The target is a bacterial YCII-related domain-containing protein: MFFVTLKYSEQRDKAGQFMDGHKEWLKRGFDDGVFLMAGSLQPDLGGGIMAHNTALAELQKRMNEDPFVANNVVAADILEIAPAKMDARLAFLSEDGA

The starting antibody Fv, numbered sequentially along its heavy (H:) and light (L:) chains, is: VH: DVQLQESGPSLVKPSQTLSLTCSVTGDSIRSGSWSWIRKFPGNRLEYMGYVNIKGNAYYNPSLKSRISITRDTSKNQYYLDLNSVTTEDTATYYCANSSLQYWGQGTLVTVSA VL: DIVLTQSPATLSVTPGNSVSLSCRASQSISRGVHWYQQKSHESPRLLIKAASYLMSGIPSRFSGSGSGTDFTLSINSVETEDFGMYFCQQAYEEPETFGGGTKLEIK

The two are predicted to dock like this:
């Protein structure tokens, strides 16, 4: 599984210009079964995404399709986590079709 | 639904440039990354490269000196140019999106004198 | 480049029987393998992504498993429409690479 940080970058002030494209991109990630959760990095540091059902180089290509990433509104960093232990409520992350 | 279709010549002479077009419908190519893949006789698949949403291309190192992938967002098309072809470039060429979920039908290109 | 080795090269099966197809990576790719079916005169069809995620519209008799270097595509109760080529593909590290394929044919 992956955790992605979308920290604010040089063109943060242009977020409004690219917001509709960003929301559309985010919806595609959920529709494709790749994004599990998206939210705000506190305190006001940008966004965060949990991703699954993808591969590292493929995920990097997906992140580069975000208009916020492409236009330096945010910078994406991908952290890969190989689960060793998890709460039973998250067991689907280690099983088929999760 | 996204649909992709390859077009271009089916026969190319050695030393010439192989040029193919992929026409995309059902989505804007501006919002995604778009790939070229080929299948050789004998069922070997090779990922050739892709063009991203900024128009930047990334190539398989095995092809880097000979390959160019470009796009025209106004026509919703992207392109493959493969220079200095030999008979070893005879293959079925496919266009596909970045996740290789949507594929064109493929076009056989034969390189022969 | 990450090499994917598929085995067997050819698998003959009577419809109704179950089969497993192997894909082995030359280095760990976590769960970064995809499985495709290609029938004669057709484009590849994505069946399973990220080792085990079954794509929408793919019959539930298909399943995938594995992580690291060893991956398996399983077909429970093979149907006549399932015969054709099967490829694994890695998208963990560039350049993306494919396995050599397994031909599934009628016994």
């Amino acid at each position: 599984m992956f955790f992605v940080t979308l920290k604010y970058s040089e063109q943060r002030d242009k977020a409004g210009q690219f917001m509709d494209g960003h929301k559309e991109w985010l919806k595609r990630g959920f529709d494709d079964g790749v994004f599990l959760m998206a939210g705000s990095l506190q305190p006001d540091l940008g966004g965060g995404i949990m991703a699954h059902n993808t591969a590292l180089a493929e995920l990097q290509k997906r992140m580069n399709e975000d208009p916020f990433v492409a236009n330096n509104v945010v910078a994406a960093d991908i952290l890969e986590i190989a689960p060793a232990k998890m709460d039973a409520r998250l067991a689907f992350l280690s099983e088929d079709g999760a | 639904d996204v649909q992709l279709q390859e077009s271009g010549p089916s026969l190319v002479k050695p030393s010439q440039t192989l040029s193919l077009t992929c026409s995309v419908t059902g989505d804007s190519i501006r919002s995604g990354s778009w790939s070229w893949i080929r299948k050789f006789p004998g069922n070997r698949l090779e990922y050739m490269g892709y063009v991203n949403i900024k128009g930047n291309a990334y190539y398989n190192p095995s092809l880097k000196s000979r390959i160019s992938i470009t796009r025209d967002t106004s026509k919703n098309q992207y392109y493959l140019d493969l220079n200095s072809v030999t008979t070893e470039d005879t293959a079925t060429y496919y266009c596909a999106n970045s996740s290789l979920q949507y594929w064109g039908q493929g076009t056989l290109v034969t390189v022969s004198a | 480049d990450i090499v994917l080795t598929q085995s067997p090269a050819t698998l003959s099966v009577t419809p109704g029987n179950s089969v497993s197809l192997s894909c082995r990576a030359s280095q760990s790719i976590s769960r970064g393998v995809h499985w495709y079916q290609q029938k004669s005169h057709e484009s590849p069809r994505l069946l399973i992504k990220a080792a085990s995620y079954l794509m929408s519209g793919i019959p539930s008799r298909f399943s995938g498993s594995g992580s690291g270097t060893d991956f398996t595509l399983s077909i429970n109760s093979v149907e006549t429409e399932d015969f054709g080529m099967y490829f694994c593909q890695q998208a963990y590290e560039e350049p993306e690479t494919f396995g050599g394929g397994t031909k599934l044919e009628i016994k």

Every structure and binding outcome here is a computer prediction, not a measurement.

What does L:S30T do to predicted affinity for the target? It leaves it about the same. In CDR-L1, L:S30 hydrogen-bonds to target E80. Threonine keeps the hydroxyl and the bond, and its slightly larger side chain also rests against E80. That extra contact brings no evident benefit, so the starting design remains the parent sequence, the best design so far and the one on which the next round builds.

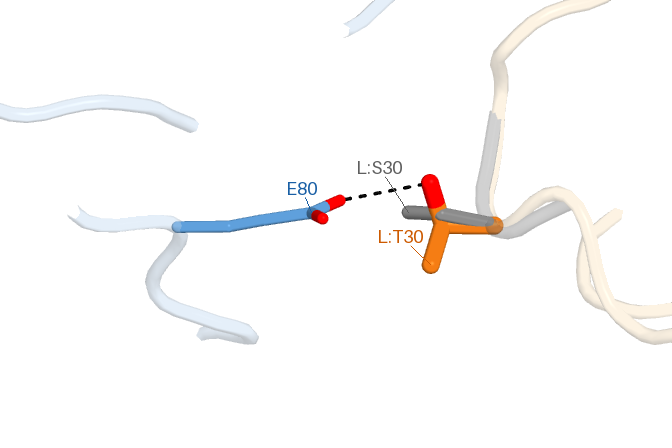
L:S30T beside target E80, with the old side chain in gray, the new one in orange and the target in blue. Here and below, any dashes link polar atoms that lie close in one sampled model; only those that persist from model to model count as bonds in the text.

Is the predicted binding of the H:I53R+L:R31L variant stronger or weaker? Much weaker. In the parent sequence, H:I53 of CDR-H2 lies against target E65 and A70, while L:R31 of CDR-L1 only grazes target E95. The variant cannot be placed reliably on the target, so its contacts are unknown. A long, charged arginine may fit poorly where a compact hydrophobic side chain sits, but this round cannot separate the two replacements. Neither is kept.

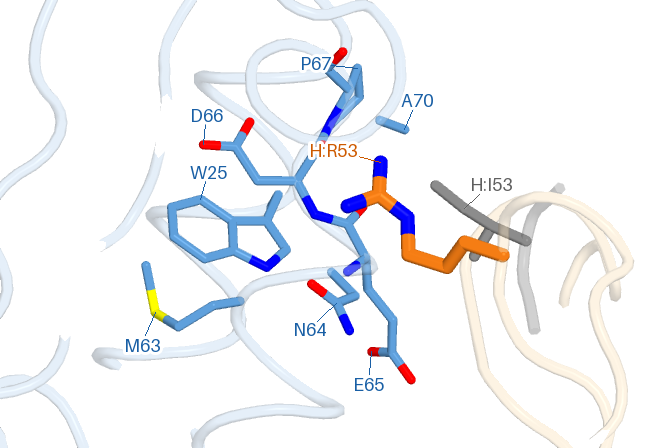
H:I53R overlaid on the parent's pose, near target W25, E65, P67 and A70.

Where does H:Y50S+L:Y92E stand relative to the parent sequence in modelled binding? Far behind it, and the pair is dropped. H:Y50 in CDR-H2 leans on target K61. L:Y92 in CDR-L3 lies against target L56 and shares a backbone hydrogen bond with A57. No dependable complex emerges once both rings are gone. Serine probably leaves K61 less covered, and glutamate may be repelled by nearby target E80; either or both could account for the loss.

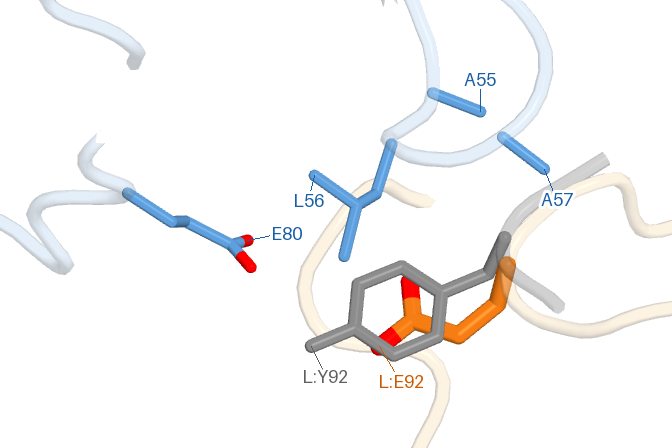
L:Y92E superimposed on the parent's pose, with target A55, L56, A57 and E80.

Is L:S30D positive, negative or null for computed affinity? Strongly negative. The serine hydroxyl hydrogen-bonds to target E80, whereas the aspartate variant has no trustworthy bound arrangement. Aspartate normally cannot donate a hydrogen bond from its side chain, and it would bring one negative charge up to another. Since threonine is tolerated, the likely preference here is for a neutral donor facing the target's carboxylate. L:S30 stays.

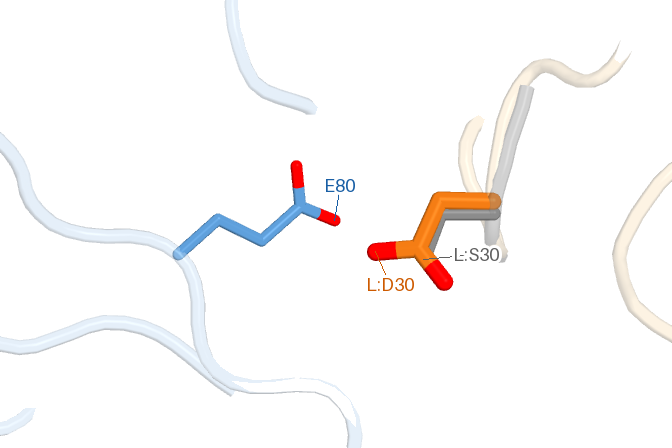
L:S30D and target E80, drawn using the parent's pose.

Does H:S99K+L:S30D push the binder's expected affinity up or down? Sharply down. H:S99 in CDR-H3 makes only glancing contact with target E58, and L:S30 bonds to target E80; the variant yields no credible complex to compare. Because L:S30D causes a large loss by itself, this round says little about lysine at H:99. The parent sequence is unchanged.

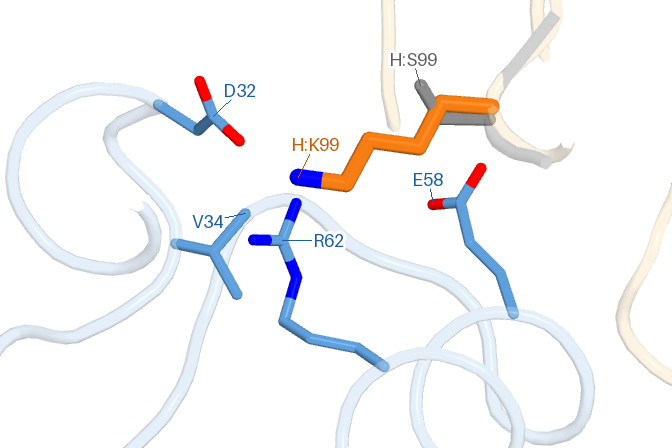
H:S99K overlaid on the parent's pose, among target D32, V34, E58 and R62.

Would the H:S99T variant be expected to bind better or worse than the parent sequence? Better. Where serine hardly reaches target E58, threonine settles against it. The added methyl group plausibly fills a little space beside the glutamate while leaving the position small and polar. As the only replacement in this round, H:S99T earns the credit, and it enters the parent sequence.

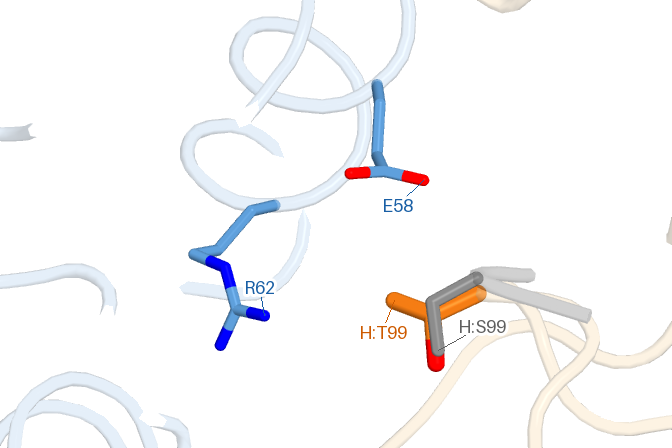
H:S99T with target E58 and R62.

What does H:S98F+L:Y53K do to modelled affinity? It reduces it greatly. H:S98 in CDR-H3 touches target K61, makes a backbone hydrogen bond to it and also hydrogen-bonds to E65. L:Y53 in CDR-L2 rests on target N53. The variant's placement is too uncertain to read. Phenylalanine has no hydroxyl and may crowd a tight polar site, while lysine gives up a flat packing surface. Their shares of the loss are unknown, and both are discarded.

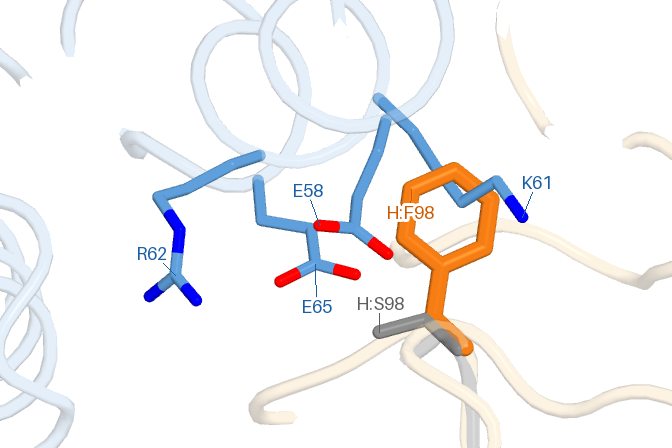
H:S98F set into the parent's pose, with target E58, K61, R62 and E65.

Which word suits the computed binding of L:A91K+L:Y92W, stronger or weaker? Weaker, by a wide margin. These CDR-L3 neighbors hold the target backbone to backbone, L:A91 bonding to A57 and E58 and L:Y92 to A57, with the tyrosine also contacting target L56. No reliable binding mode is found for the variant. Main-chain bonds need a close approach, which either larger side chain might obstruct. The parent sequence stands.

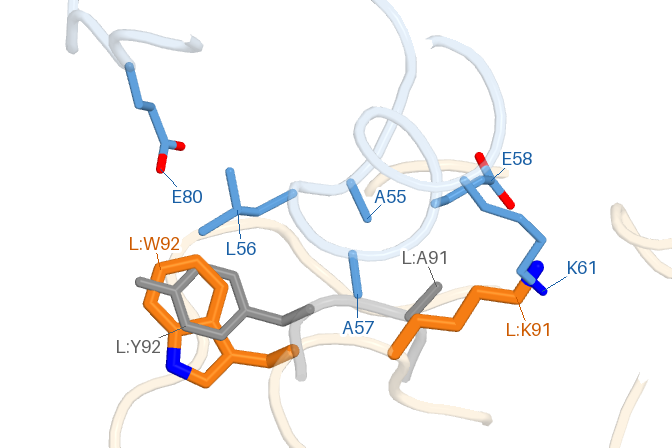
L:A91K+L:Y92W overlaid on the parent's pose, near target L56, A57, E58, K61 and E80.

Where does H:S31T+L:E96I fall against the parent sequence in predicted binding? Far behind, so neither replacement is adopted. H:S31 in CDR-H1 makes a backbone hydrogen bond to target R28, and L:E96 in CDR-L3 forms a salt bridge with target K61. The variant has no well-defined position on the target. Threonine could in principle keep a backbone bond, whereas isoleucine cannot keep a salt bridge, making L:E96I the likelier cause, though it is not tested alone.

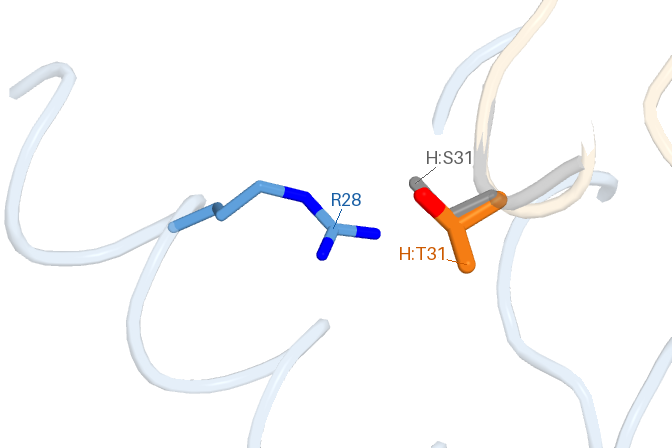
H:S31T and target R28, shown in the parent's pose.

Would you rate H:T99Q+L:A91F positive, negative or null for expected affinity? Heavily negative. Both original residues meet target E58: H:T99 sits against it, and the L:A91 backbone bonds to those of E58 and A57. The variant gives no convincing complex. There may be too little room around E58 for glutamine, phenylalanine or both. As with L:A91K, a second replacement prevents a firm verdict on bulk at L:91. Threonine and alanine remain.

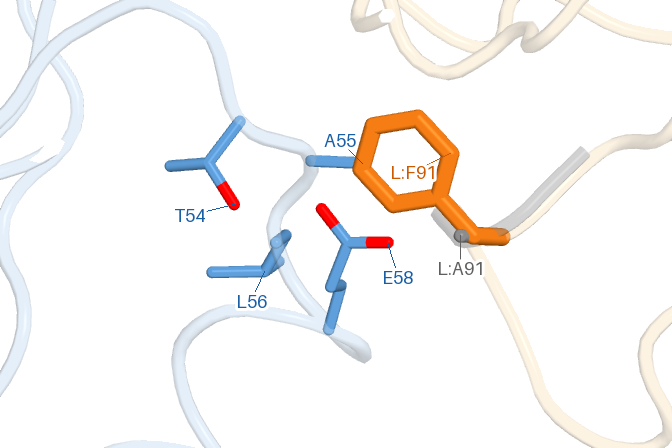
L:A91F superimposed on the parent's pose, with target T54, A55, L56 and E58.

In your view, does L:G32Y+L:E96D move modelled affinity up or down? Down. L:G32 in CDR-L1 scarcely meets target A55, whereas tyrosine contacts T54 and A55 and hydrogen-bonds to the T54 backbone. L:D96 keeps the salt bridge to target K61, L:E94 adds another, and L:Y53 reaches target G33. However, H:Y47 and H:S98 lose their hydrogen bonds to K61, H:T99 leaves target E58, and L:K49 approaches the like charge of target R62. The new contacts apparently fail to repay that disruption, and the pair is set aside.

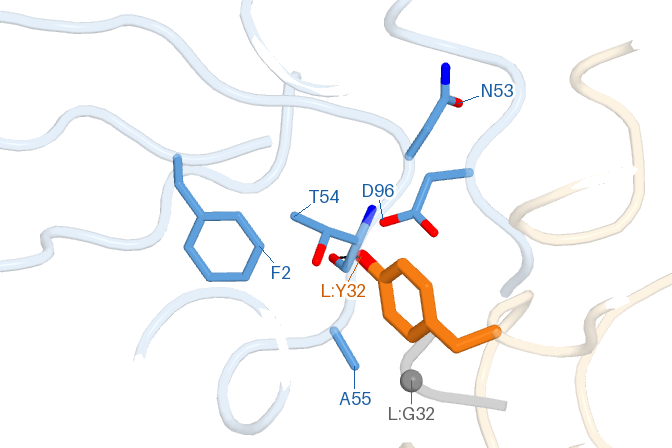
L:G32Y with target F2, N53, T54, A55 and D96.

Is H:I53K predicted to bind better or worse than the parent sequence? Far worse. Isoleucine nestles against target E65 and A70, and with lysine the complex can no longer be modelled with confidence. A nearby glutamate might seem to invite a positive charge, but this site appears to depend on compact nonpolar packing. The result also suggests that arginine could explain the earlier loss with H:I53R+L:R31L. H:I53 is retained.

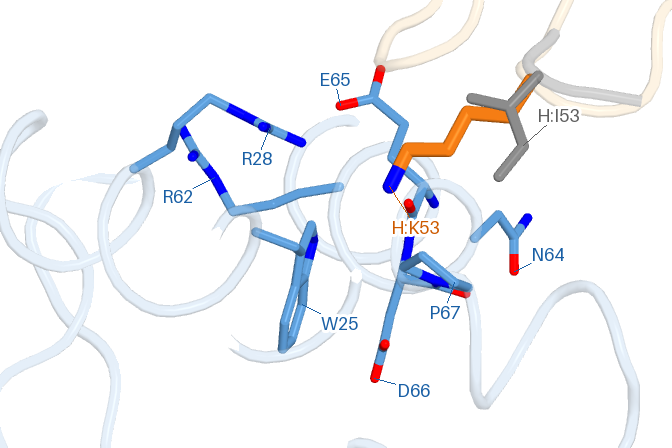
H:I53K overlaid on the parent's pose, near target W25, R28, E65, D66 and P67.

What does H:I53L+L:A50S do to computed affinity? It reduces it severely, and both replacements are left out. H:I53 contacts target E65 and A70, while L:A50 in CDR-L2 fits against target N53 and T54. Mild as the changes look, the variant has no dependable placement. Leucine branches differently from isoleucine, and serine adds polarity at a packing site, but the contacts do not readily explain so large a loss.

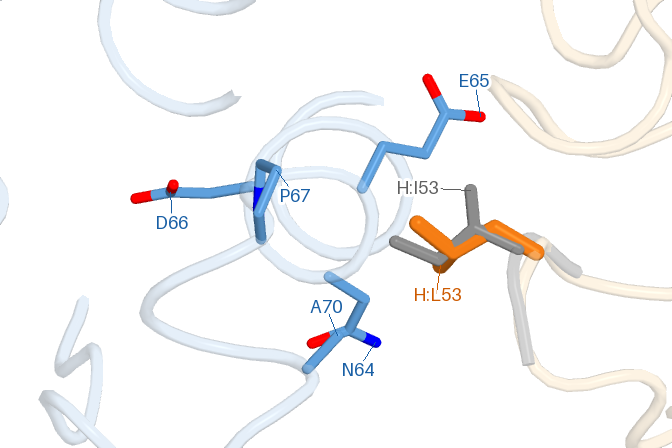
H:I53L with target N64, E65, D66, P67 and A70.

Is modelled binding stronger or weaker with L:Y53F+L:Y92R? Stronger. L:F53 rests on target N53 just as tyrosine does. L:R92 gives up the contact with target L56, keeps the backbone bond to A57 and gains a salt bridge with E80. Elsewhere, H:K54 loses a hydrogen bond to the target A70 backbone, and L:K49 sits near target R62. The salt bridge is a plausible source of the gain, although neither replacement is tested alone. Both join the parent sequence.

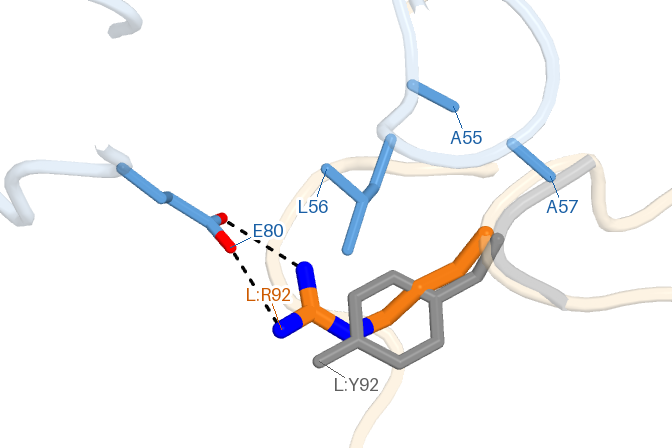
L:Y92R with target A55, L56, A57 and E80.

Where does L:F53R+L:R92Y stand relative to the parent sequence in expected binding? Far behind. It removes the ring on target N53 and the arginine paired with target E80, and no reliable complex remains. Tyrosine at L:92 is already known to be tolerated: this variant differs from the earlier H:S99T design only in having arginine for tyrosine at L:53. That points to L:53, where an aromatic face seems to suit the target better than a flexible cation. L:F53 and L:R92 stay.

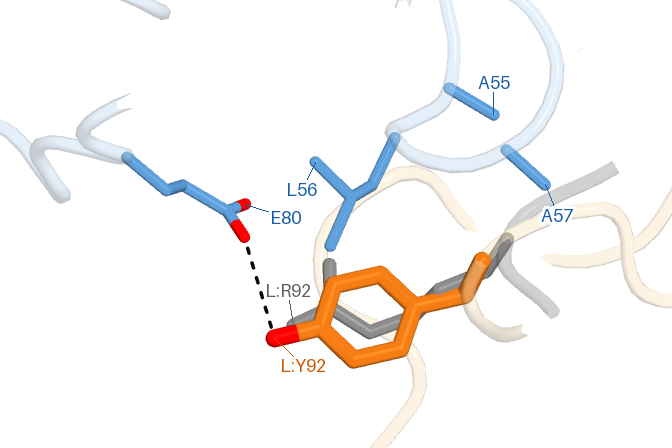
L:R92Y beside target A55, L56, A57 and E80.

Is L:S52P+L:E96D positive, negative or null for predicted affinity? Negative, so it is not carried forward. L:S52 in CDR-L2 has no consistent target contact, while proline touches target E95. L:D96 preserves the salt bridge to target K61 and L:E94 gains contact with that lysine, but the H:S98 backbone bond to it disappears. Both variants containing L:E96D lose this bond, suggesting that the shorter acid disturbs the arrangement around K61, though neither isolates it.

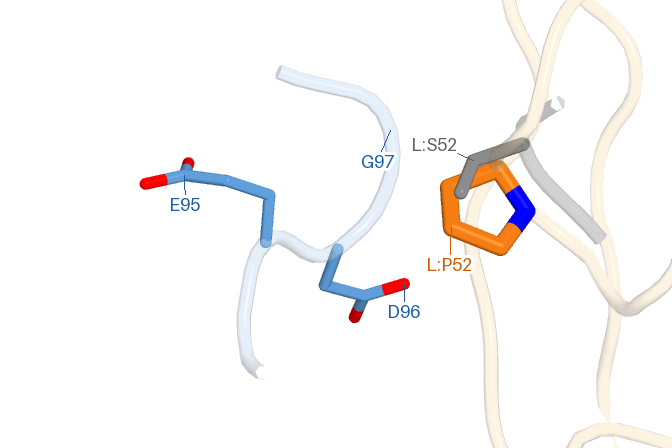
L:S52P with target E95, D96 and G97.

Does H:G32H+H:S33I push computed affinity up or down? Up. In CDR-H1, H:G32 only brushes target E65, whereas histidine lies against target R28. H:S33 bonds to E65 through both backbone and side chain; isoleucine keeps the backbone bond and trades the other for packing against K61 and E65. H:K54 also regains its bond to the target A70 backbone. Covering the hydrocarbon stems of charged residues may outweigh the lost hydroxyl, but the credit belongs to the pair, which enters the parent sequence.

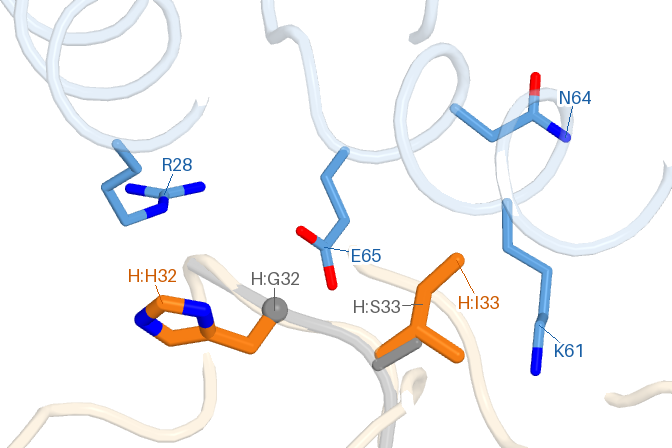
H:G32H+H:S33I with target R28, K61, N64 and E65.

Would L:E94R be expected to bind better or worse than the parent sequence? Much worse. L:E94 in CDR-L3 only skims target A57 and K61, yet the arginine variant cannot be positioned with any certainty. Direct contacts explain little here. Reversing the charge may repel K61 or compete with it for L:E96, and the extra bulk could also interfere. The glutamate is kept.

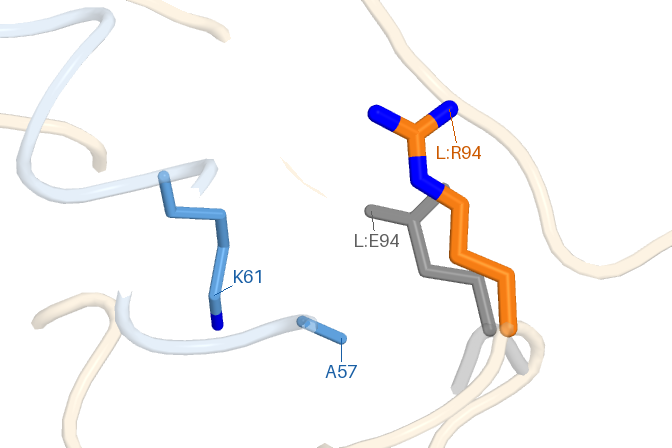
L:E94R overlaid on the parent's pose, with target A57 and K61.

The best design overall carries H:G32H+H:S33I+H:S99T+L:Y53F+L:Y92R. Its interface is modelled with confidence, and it is predicted to bind far better than the starting antibody: VH: DVQLQESGPSLVKPSQTLSLTCSVTGDSIRSHIWSWIRKFPGNRLEYMGYVNIKGNAYYNPSLKSRISITRDTSKNQYYLDLNSVTTEDTATYYCANSTLQYWGQGTLVTVSA VL: DIVLTQSPATLSVTPGNSVSLSCRASQSISRGVHWYQQKSHESPRLLIKAASFLMSGIPSRFSGSGSGTDFTLSINSVETEDFGMYFCQQAREEPETFGGGTKLEIK

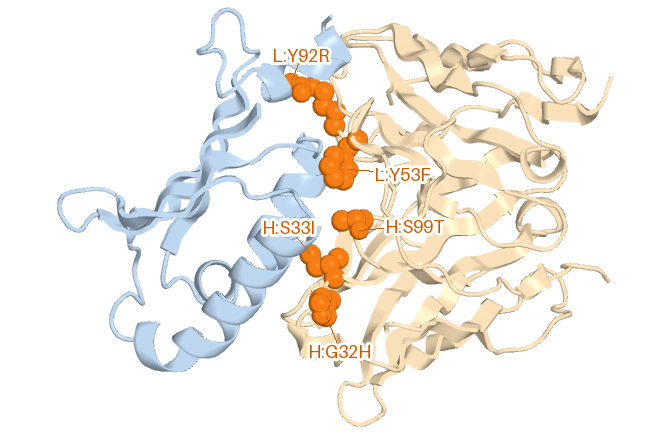
The whole final complex, with the target in pale blue, the binder in pale orange and side chains that differ from the start as orange spheres.

The predictions favor a binder that closely surrounds target K61 and E65. K61 takes a salt bridge from L:E96, hydrogen bonds from H:Y47 and the H:S98 backbone, and packing from H:Y50 and H:I33. E65 takes hydrogen bonds from the small, polar H:S98 and the H:I33 backbone, with the isoleucines at H:33 and H:53 lying against it. Nearby, H:S31 and H:H32 engage target R28, while H:I53 and H:K54 cover A70.

Around target A57 and E58, the favored arrangement has backbone bonds from L:A91 and L:R92, a hydrogen bond from L:H34 and a threonine at H:99. Target E80 suits a hydroxyl at L:30 and, apparently, arginine at L:92. Target N53 is met by a small L:A50 and an aromatic ring at L:53. In the final model, the unchanged L:R31 also hydrogen-bonds to target H52 and pairs with target D96.

The predictions most clearly disfavor aspartate at L:30, lysine at H:53 and arginine at L:53 or L:94. Less certainly, because the evidence comes from paired replacements, they argue against bulk at L:91 or H:98, removing the H:Y50 ring, and shortening or neutralizing L:E96. They favor added packing and complementary charge where these leave the hydrogen bonds around target K61 intact.